Nanobody edits at a helical site on a Prevotellaceae RNA polymerase sigma subunit

Target, the sigma subunit or possibly one domain of it: MDNSSDTLRLDKFSRQLHNYLLLAHKSALLVSDVDKANLNILLTMLGGLDKDIIDAYYGLFGETAKPVEQLALKYRVTQDALREIIAKDLHRLSISPEWQMMMRRMKPIVQKKIGFTI

Starting binder, a nanobody (VHH): QVQLQESGGGLVQAGGSLRLSCAASGSIPDAISLGWYRQAPGKQRELVAAIISRSVLQYANSVKGRFTISRDNAANTVYLQMNSLKPEDTAVYYCNVFKLLGKDSLAEYWGQGTQVTVSS

The two are predicted to dock like this:
Amino acid sequence: MDNSSDTLRLDKFSRQLHNYLLLAHKSALLVSDVDKANLNILLTMLGGLDKDIIDAYYGLFGETAKPVEQLALKYRVTQDALREIIAKDLHRLSISPEWQMMMRRMKPIVQKKIGFTI
Amino acid sequence: QVQLQESGGGLVQAGGSLRLSCAASGSIPDAISLGWYRQAPGKQRELVAAIISRSVLQYANSVKGRFTISRDNAANTVYLQMNSLKPEDTAVYYCNVFKLLGKDSLAEYWGQGTQVTVSS
């Protein structure tokens, strides 16, 4: 299960990262263990709380993906506030040089799947 | 453990301004939320403003455009700038912190409160 059908409000750049995170959850072929290690390092830029939220929402690094409903209850916030946190986290990372470099070094098939064209 | 101390309350005429401060004695940069609540006599405590996960701001409808919440991480302090004050804003204002302790424990901390009184 993943959150691919959730109604996050994402710009184009945030959408590319969102799609990569969904792919990392479901495809060990396209997102290898080395790729996941690099992703883990990128996500640390968010800080511990925000990384925990992203890891849980996308089901990364051995976690099951958790719906906004469950995470909002856990952190005692509204579902809309949680969606805004996720969207802002994705935006922050999506415009970072670290993410831009990762994206440019991906295999062309992965770039196409996340909606990145050079 | 986090201890919270509010300051900046007092008596002010309608239309005036006050700035509340909440000094924390423990780490708050990793808090889930930092906020201000208020309680008028005979009423339930209500949310005034909150910073959620450092990036999401919430305000009660009655204070939007008049109040601004902010934080200073270096000073470990949360502020509430209150402009265009009305008699209806009269209340005790409480600072509140929610944070995660370890993996799944939540902790909630409250200050003692500071009185704000707005005269007409």
């Amino acid at each position: 299960m993943d959150n691919s059908s959730d109604t996050l409000r994402l710009d184009k750049f945030s959408r590319q990262l969102h799609n990569y995170l969904l792919l990392a959850h479901k495809s060990a072929l396209l997102v290898s263990d080395v790729d996941k290690a690099n992703l883990n390092i990128l996500l640390t830029m968010l800080g511990g709380l925000d990384k925990d939220i992203i890891d849980a929402y996308y089901g990364l690094f051995g976690e099951t993906a958790k719906p906004v409903e469950q995470l909002a209850l856990k952190y005692r916030v509204t579902q809309d506030a949680l969606r805004e946190i996720i969207a802002k986290d994705l935006h922050r990372l999506s415009i970072s040089p670290e993410w831009q470099m990762m994206m440019r070094r991906m295999k062309p098939i992965v770039q196409k799947k996340i909606g990145f064209t050079i | 453990q986090v201890q919270l101390q509010e300051s900046g309350g007092g008596l002010v005429q309608a239309g005036g301004s006050l700035r509340l401060s909440c000094a924390a004695s423990g780490s708050i940069p990793d808090a889930i939320s930092l906020g201000w609540y208020r309680q008028a006599p005979g009423k339930q405590r209500e949310l005034v403003a909150a910073i959620i996960s450092r990036s999401v701001l919430q305000y009660a409808n009655s204070v939007k455009g008049r109040f601004t919440i902010s934080r200073d991480n270096a000073a470990n302090t949360v502020y509430l700038q209150m402009n265009s004050l009305k008699p209806e804003d009269t209340a005790v204002y409480y600072c509140n912190v929610f944070k995660l302790l370890g993996k799944d424990s939540l902790a909630e901390y409250w200050g003692q409160g500071t009185q704000v009184t707005v005269s007409s």

The target site was largely helical. It combined an acidic stretch (D50, D52, D55), hydrophobic side chains (L49, Y75, V77, I85) and basic residues (K74, R76, K88), with R76 and V77 lying in a loop. The nanobody engaged it through all three of its complementarity-determining regions (CDRs). Residues were numbered sequentially along each chain, without an antibody numbering scheme.

All complexes were modeled, and every binding outcome is a prediction from those models rather than a measurement. Each candidate was made from, and compared with, the best design so far, called the reference.

1. The edit A31I enlarged a CDR1 residue of the binder that only grazed target L49. Predicted recognition of the target was about equal to that of the reference, and the edit was not kept. The isoleucine also made only marginal contact with L49, so its extra hydrophobic surface apparently went unused.

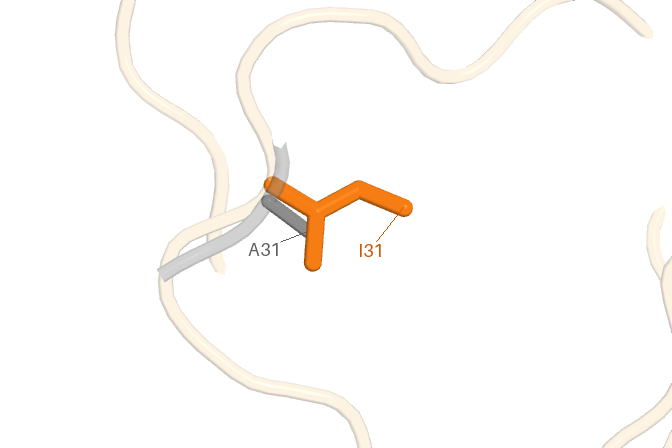
Binder edit A31I, with the old side chain in gray and the new one in orange; target residues, blue in these close-ups, are too distant to be drawn here. These views use one predicted model apiece and draw its polar contacts as dashes; the text goes by what most predictions agree on, which may be fewer bonds.

2. I32M/K103E changed binder I32 in CDR1, which packed against target L49 and Y75, and K103 in CDR3, which brushed target K74. The variant's predicted affinity sank below that of the reference, which was retained. No reliable pose emerged. A flexible methionine may have fitted the hydrophobic patch less well, or glutamate may have been unwelcome near the target's acidic stretch, but the effects could not be separated.

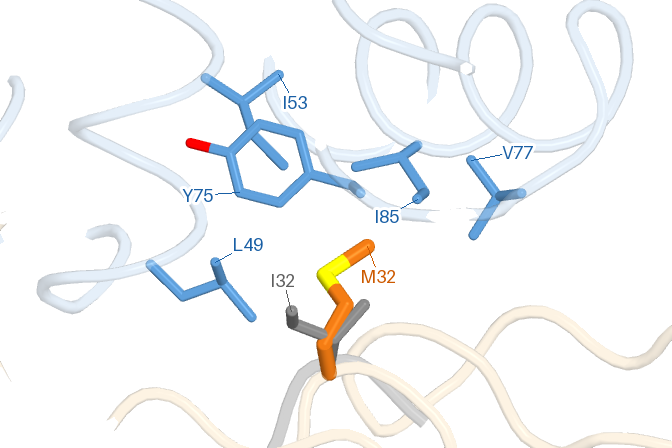
Binder edit I32M with target L49, I53, Y75, V77 and I85.

3. F98I replaced a CDR3 aromatic ring that rested against target R76. There was reason to expect binding neither stronger nor weaker, and the reference stayed. The isoleucine held no consistent contact with the target, which suggested that phenylalanine's packing had contributed little.

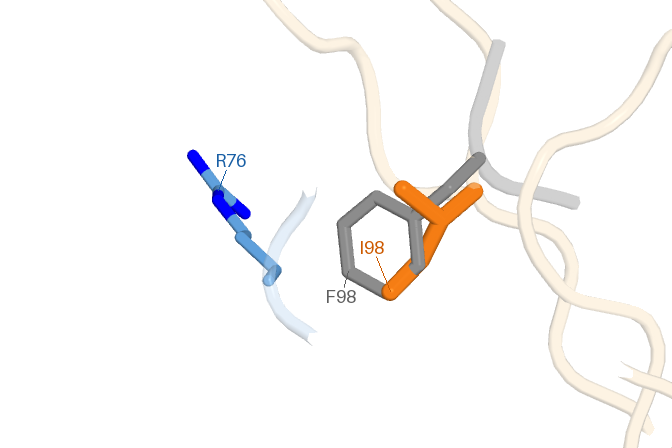
Binder edit F98I beside target R76.

4. S55V/F98W altered binder S55 in CDR2, whose backbone hydrogen-bonded to target K88, and F98, the ring against target R76. The computed effect was to weaken binding greatly, and both edits were discarded. The complex could not be modeled with confidence. Valine removed a hydroxyl near a charged residue and tryptophan demanded more room, so either could have been responsible.

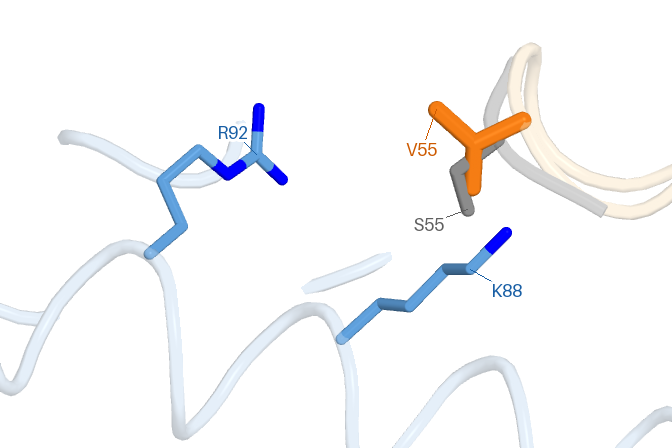
Binder edit S55V with target K88 and R92.

5. L100F/D104R changed CDR3 at L100, which lightly touched target D52 and Y75, and at D104, which formed a salt bridge with target K74. The predicted interaction was undermined, and the reference was unchanged. No dependable pose was obtained. Arginine would have faced K74 with a like charge, and phenylalanine offered nothing to the charge of D52, though neither edit was tested alone.

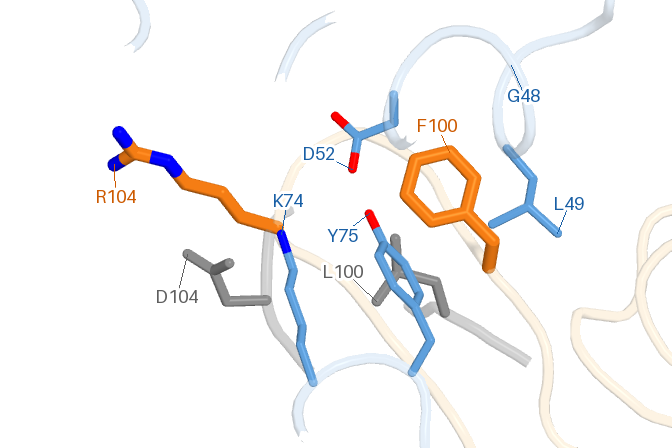
Binder edits L100F/D104R with target G48, L49, D52, K74 and Y75.

6. D30E/S55T lengthened binder D30, a CDR1 residue at the edge of target L49, and added a methyl group to S55, the backbone partner of target K88. This binder was expected to bind about as avidly as the reference and was not adopted. T55 preserved the backbone hydrogen bond, while E30 made no lasting contact. Both edits conserved the original chemistry, which may explain why they were tolerated.

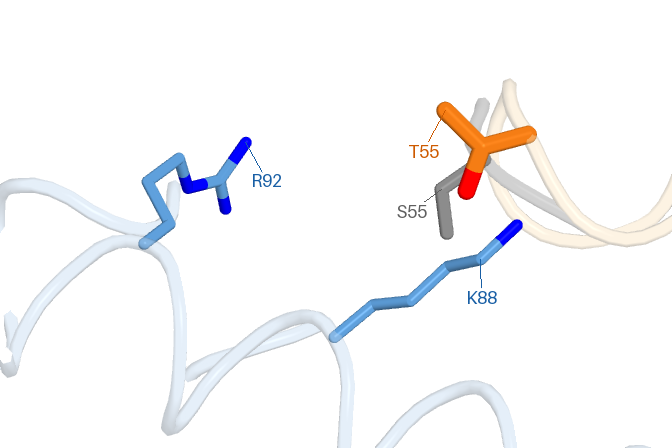
Binder edit S55T with target K88 and R92.

7. V56I/L100R extended binder V56 in CDR2, which packed against target E84 and I85, and replaced L100, still only in light contact with target D52 and Y75. Predicted recognition improved, and this candidate became the reference. I56 kept the same partners, while R100 lay against target G48, L49 and D52 and formed a salt bridge with D52. Arginine plausibly suited this spot because its long chain could pack while its charged tip met the acid, although the gain belonged to the pair of edits. Elsewhere, binder S53 lost its hydrogen bond to target D50, and binder S55 exchanged its backbone hydrogen bond to target K88 for one through its side chain.

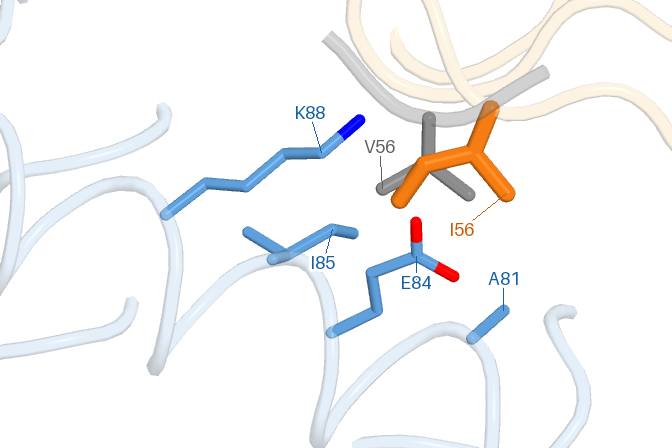
Binder edit V56I with target A81, E84, I85 and K88.

8. I52L exchanged a CDR2 residue of the binder that packed against target V77 for its isomer. Computed affinity fell below that of the reference, so I52 was kept. Leucine still touched V77, and the contacts alone did not explain the loss. Isoleucine, which branches closer to the backbone, may have fitted the space better.

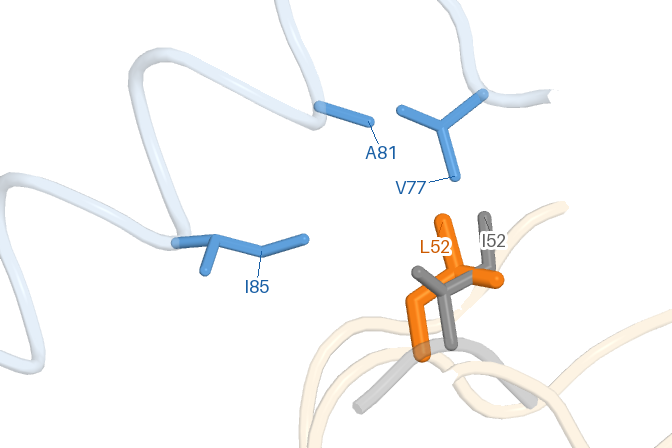
Binder edit I52L with target V77, A81 and I85.

9. F98Y/L101I added a hydroxyl to binder F98, by then packed against target Y75 and R76, and changed L101, a CDR3 residue with no regular target contact. The models gave reason to expect stronger binding, and both edits were carried forward. Y98 kept the packing and added hydrogen bonds to R76 and the backbone of target K74. Binder K103 also gained salt bridges to target D52 and D55, and binder D104 a backbone hydrogen bond to D52. Since I101 remained out of steady contact, the tyrosine was the likelier cause, but an effect of I101 on loop shape could not be excluded.

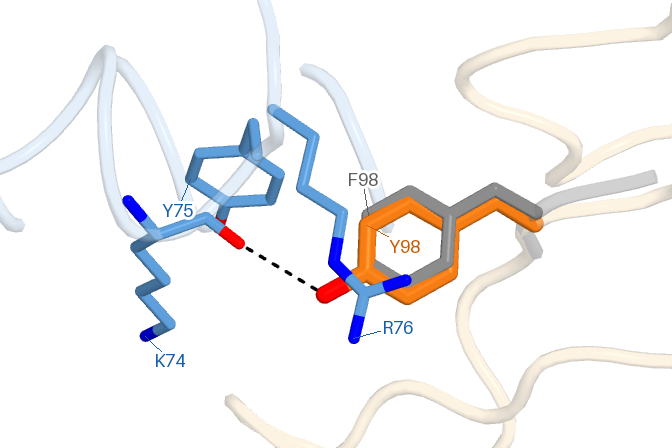
Binder edit F98Y with target K74, Y75 and R76.

10. I32L moved the branch point of the CDR1 side chain that packed against target L49 and Y75. Its predicted effect was to weaken binding sharply, and it was rejected. Leucine touched the same residues, but binder L106 in CDR3 lost its packing against target K74. The patch therefore seemed sensitive to shape, with a small mismatch perhaps disturbing the neighboring loop.

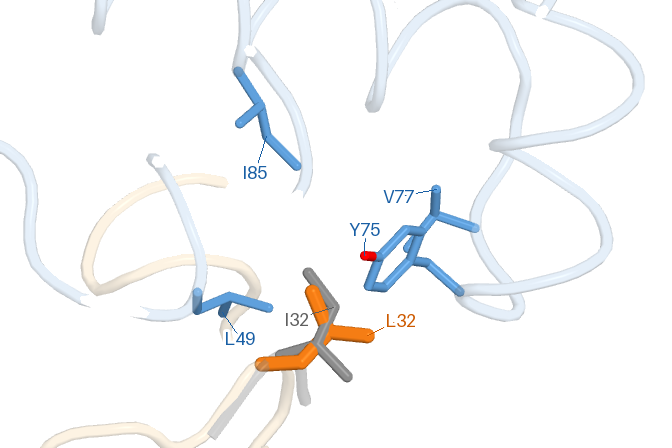
Binder edit I32L with target L49, Y75, V77 and I85.

11. S53D introduced a negative charge at binder S53 in CDR2, which packed against target I85. The predicted interaction was reinforced, and the candidate became the reference. The aspartate kept the I85 contact but sat close to the like charges of target D50 and D89, so its contacts did not account for the gain. Attraction to nearby target K88 was one possibility, although no salt bridge was seen.

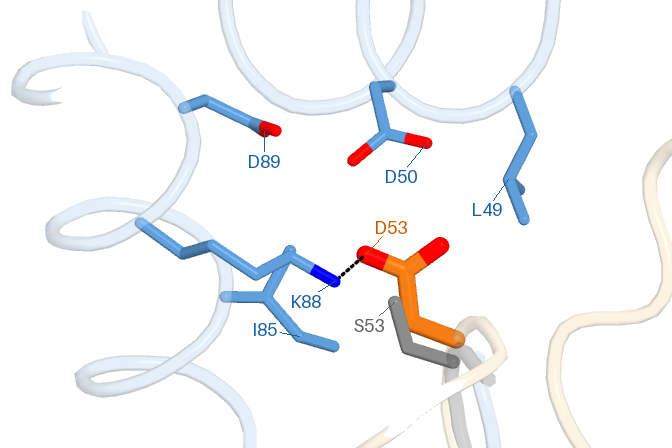
Binder edit S53D with target L49, D50, I85, K88 and D89.

12. D53M put a longer, nonpolar side chain in place of that aspartate, which touched target I85 and lay near target D50 and D89. This binder was expected to bind far less avidly than the reference, and D53 was retained. Methionine removed the like-charge pairings and packed against target L49 and I85, while binder I56 gained contact with target A81. These apparent benefits did not predict the outcome. Taken with the serine result, it suggested that the position favored a short, polar side chain.

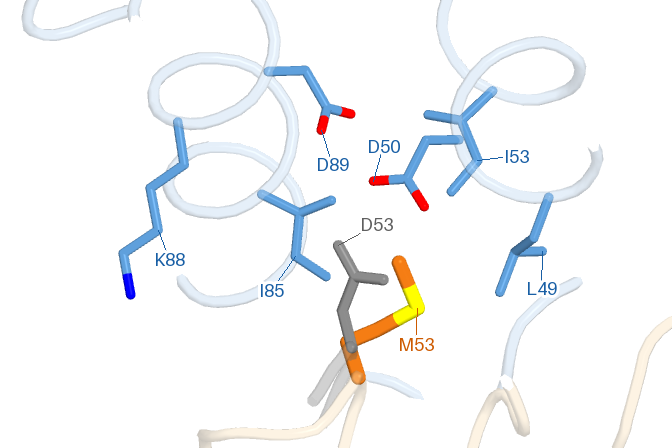
Binder edit D53M with target L49, D50, I53, I85, K88 and D89.

13. I56V restored the starting residue where binder I56 packed against target E84 and I85. Predicted recognition was poorer than in the reference, so isoleucine stayed. Valine touched target A81 and E84 but no longer I85, and binder K103 lost its salt bridge to target D55. This isolated a contribution from I56, at least in this background, probably because its extra carbon helped maintain the I85 contact.

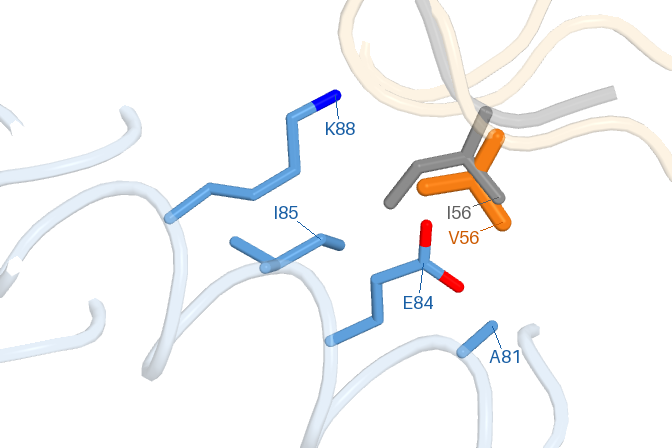
Binder edit I56V with target A81, E84, I85 and K88.

14. D104G removed a CDR3 side chain that formed a salt bridge with target K74 but lay near acidic target D52 and E63; the residue's backbone also hydrogen-bonded to D52. Predicted affinity stayed roughly level with the reference, and the edit was not taken up. Glycine made backbone hydrogen bonds to both D52 and K74, while binder K103 came near the like charge of target K51. The aspartate's attraction and repulsion may have roughly cancelled.

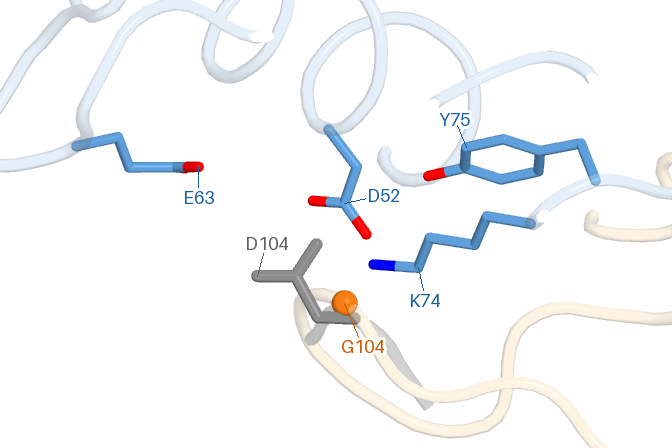
Binder edit D104G with target D52, E63, K74 and Y75.

15. Q58L/L106F changed binder Q58 in CDR2, which skimmed target T78, and L106 in CDR3, which packed against target K74 and Y75. There was reason to expect much weaker binding, and neither edit was kept. The pose was too uncertain to assign contacts. A rigid ring may have crowded the space that L106 occupied, but the loss of polar Q58 could also have mattered.

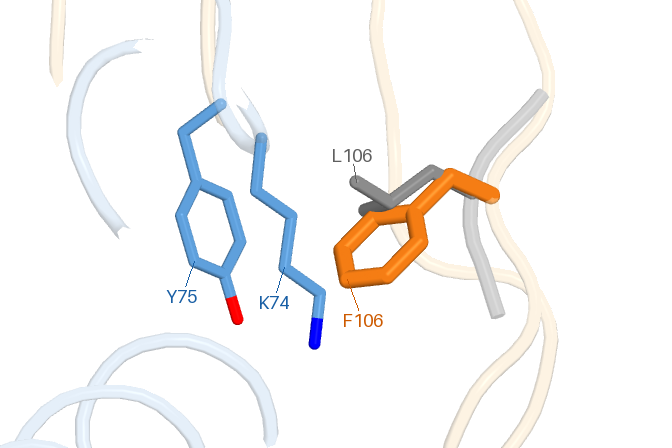
Binder edit L106F, laid onto the earlier design's pose, with target K74 and Y75.

16. D30Q/Y98E neutralized binder D30, by then packed against target L49, and replaced Y98, which packed against target Y75 and R76 and hydrogen-bonded to R76 and the K74 backbone. The modeled effect was to weaken binding greatly, and the reference stood. No trustworthy pose was found. Glutamate might have paired with R76, but it probably could not reproduce the tyrosine's packing and reach. The share due to D30Q remained unknown.

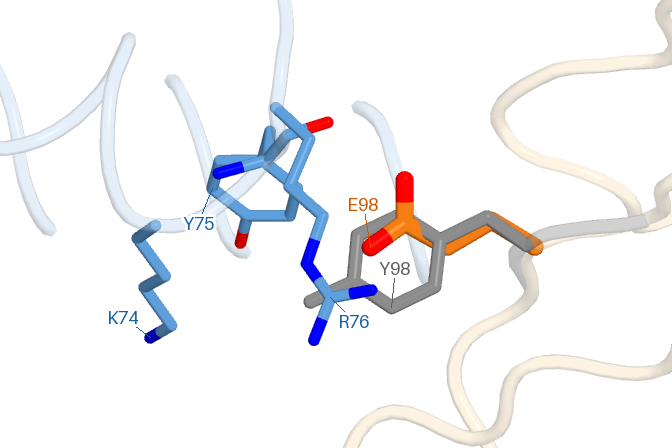
Binder edit Y98E, laid onto the earlier design's pose, with target K74, Y75 and R76.

The best design was candidate 11, which carried S53D/V56I/F98Y/L100R/L101I. It was predicted to bind far better than the starting nanobody, and its interface was modeled with confidence.

Final binder: QVQLQESGGGLVQAGGSLRLSCAASGSIPDAISLGWYRQAPGKQRELVAAIIDRSILQYANSVKGRFTISRDNAANTVYLQMNSLKPEDTAVYYCNVYKRIGKDSLAEYWGQGTQVTVSS

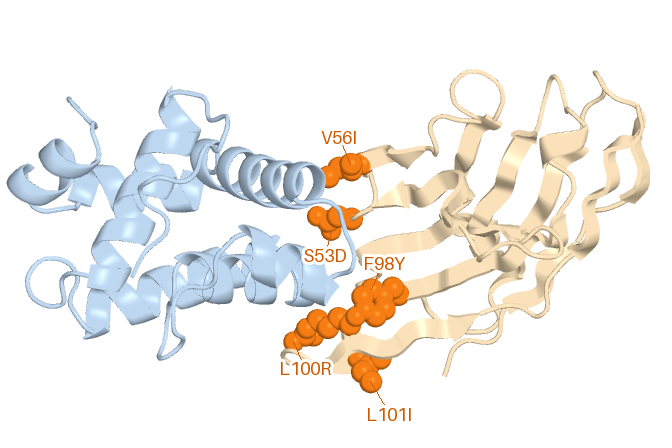
The final complex, with the target in pale blue, the binder in pale orange and side chains that differ from the start as orange spheres.

Overall, the predictions favored closely fitted hydrophobic contacts bordered by polar ones. Isoleucine was preferred at binder position 32 against target L49, Y75 and V77, at 52 against target V77, and at 56 against target E84 and I85. At binder position 53, aspartate did best despite its acidic neighbors, while binder S55 supplied a hydrogen bond to target K88.

In CDR3, the favored design placed tyrosine at 98, combining packing and hydrogen bonds along target K74 to R76. Basic R100 met target D52, and K103 met target D52, D55 and E63. Binder L106 packed against target K74 and Y75, and binder E108 paired with target R76. Binder positions 31 and 104 were less demanding, tolerating isoleucine and glycine respectively.

The predictions argued most directly against leucine at binder position 32 or 52, methionine at 53 and valine at 56. Tryptophan or glutamate at 98, charge reversal at 103 or 104, and phenylalanine at 100 or 106 also warranted caution, although each appeared only alongside another edit.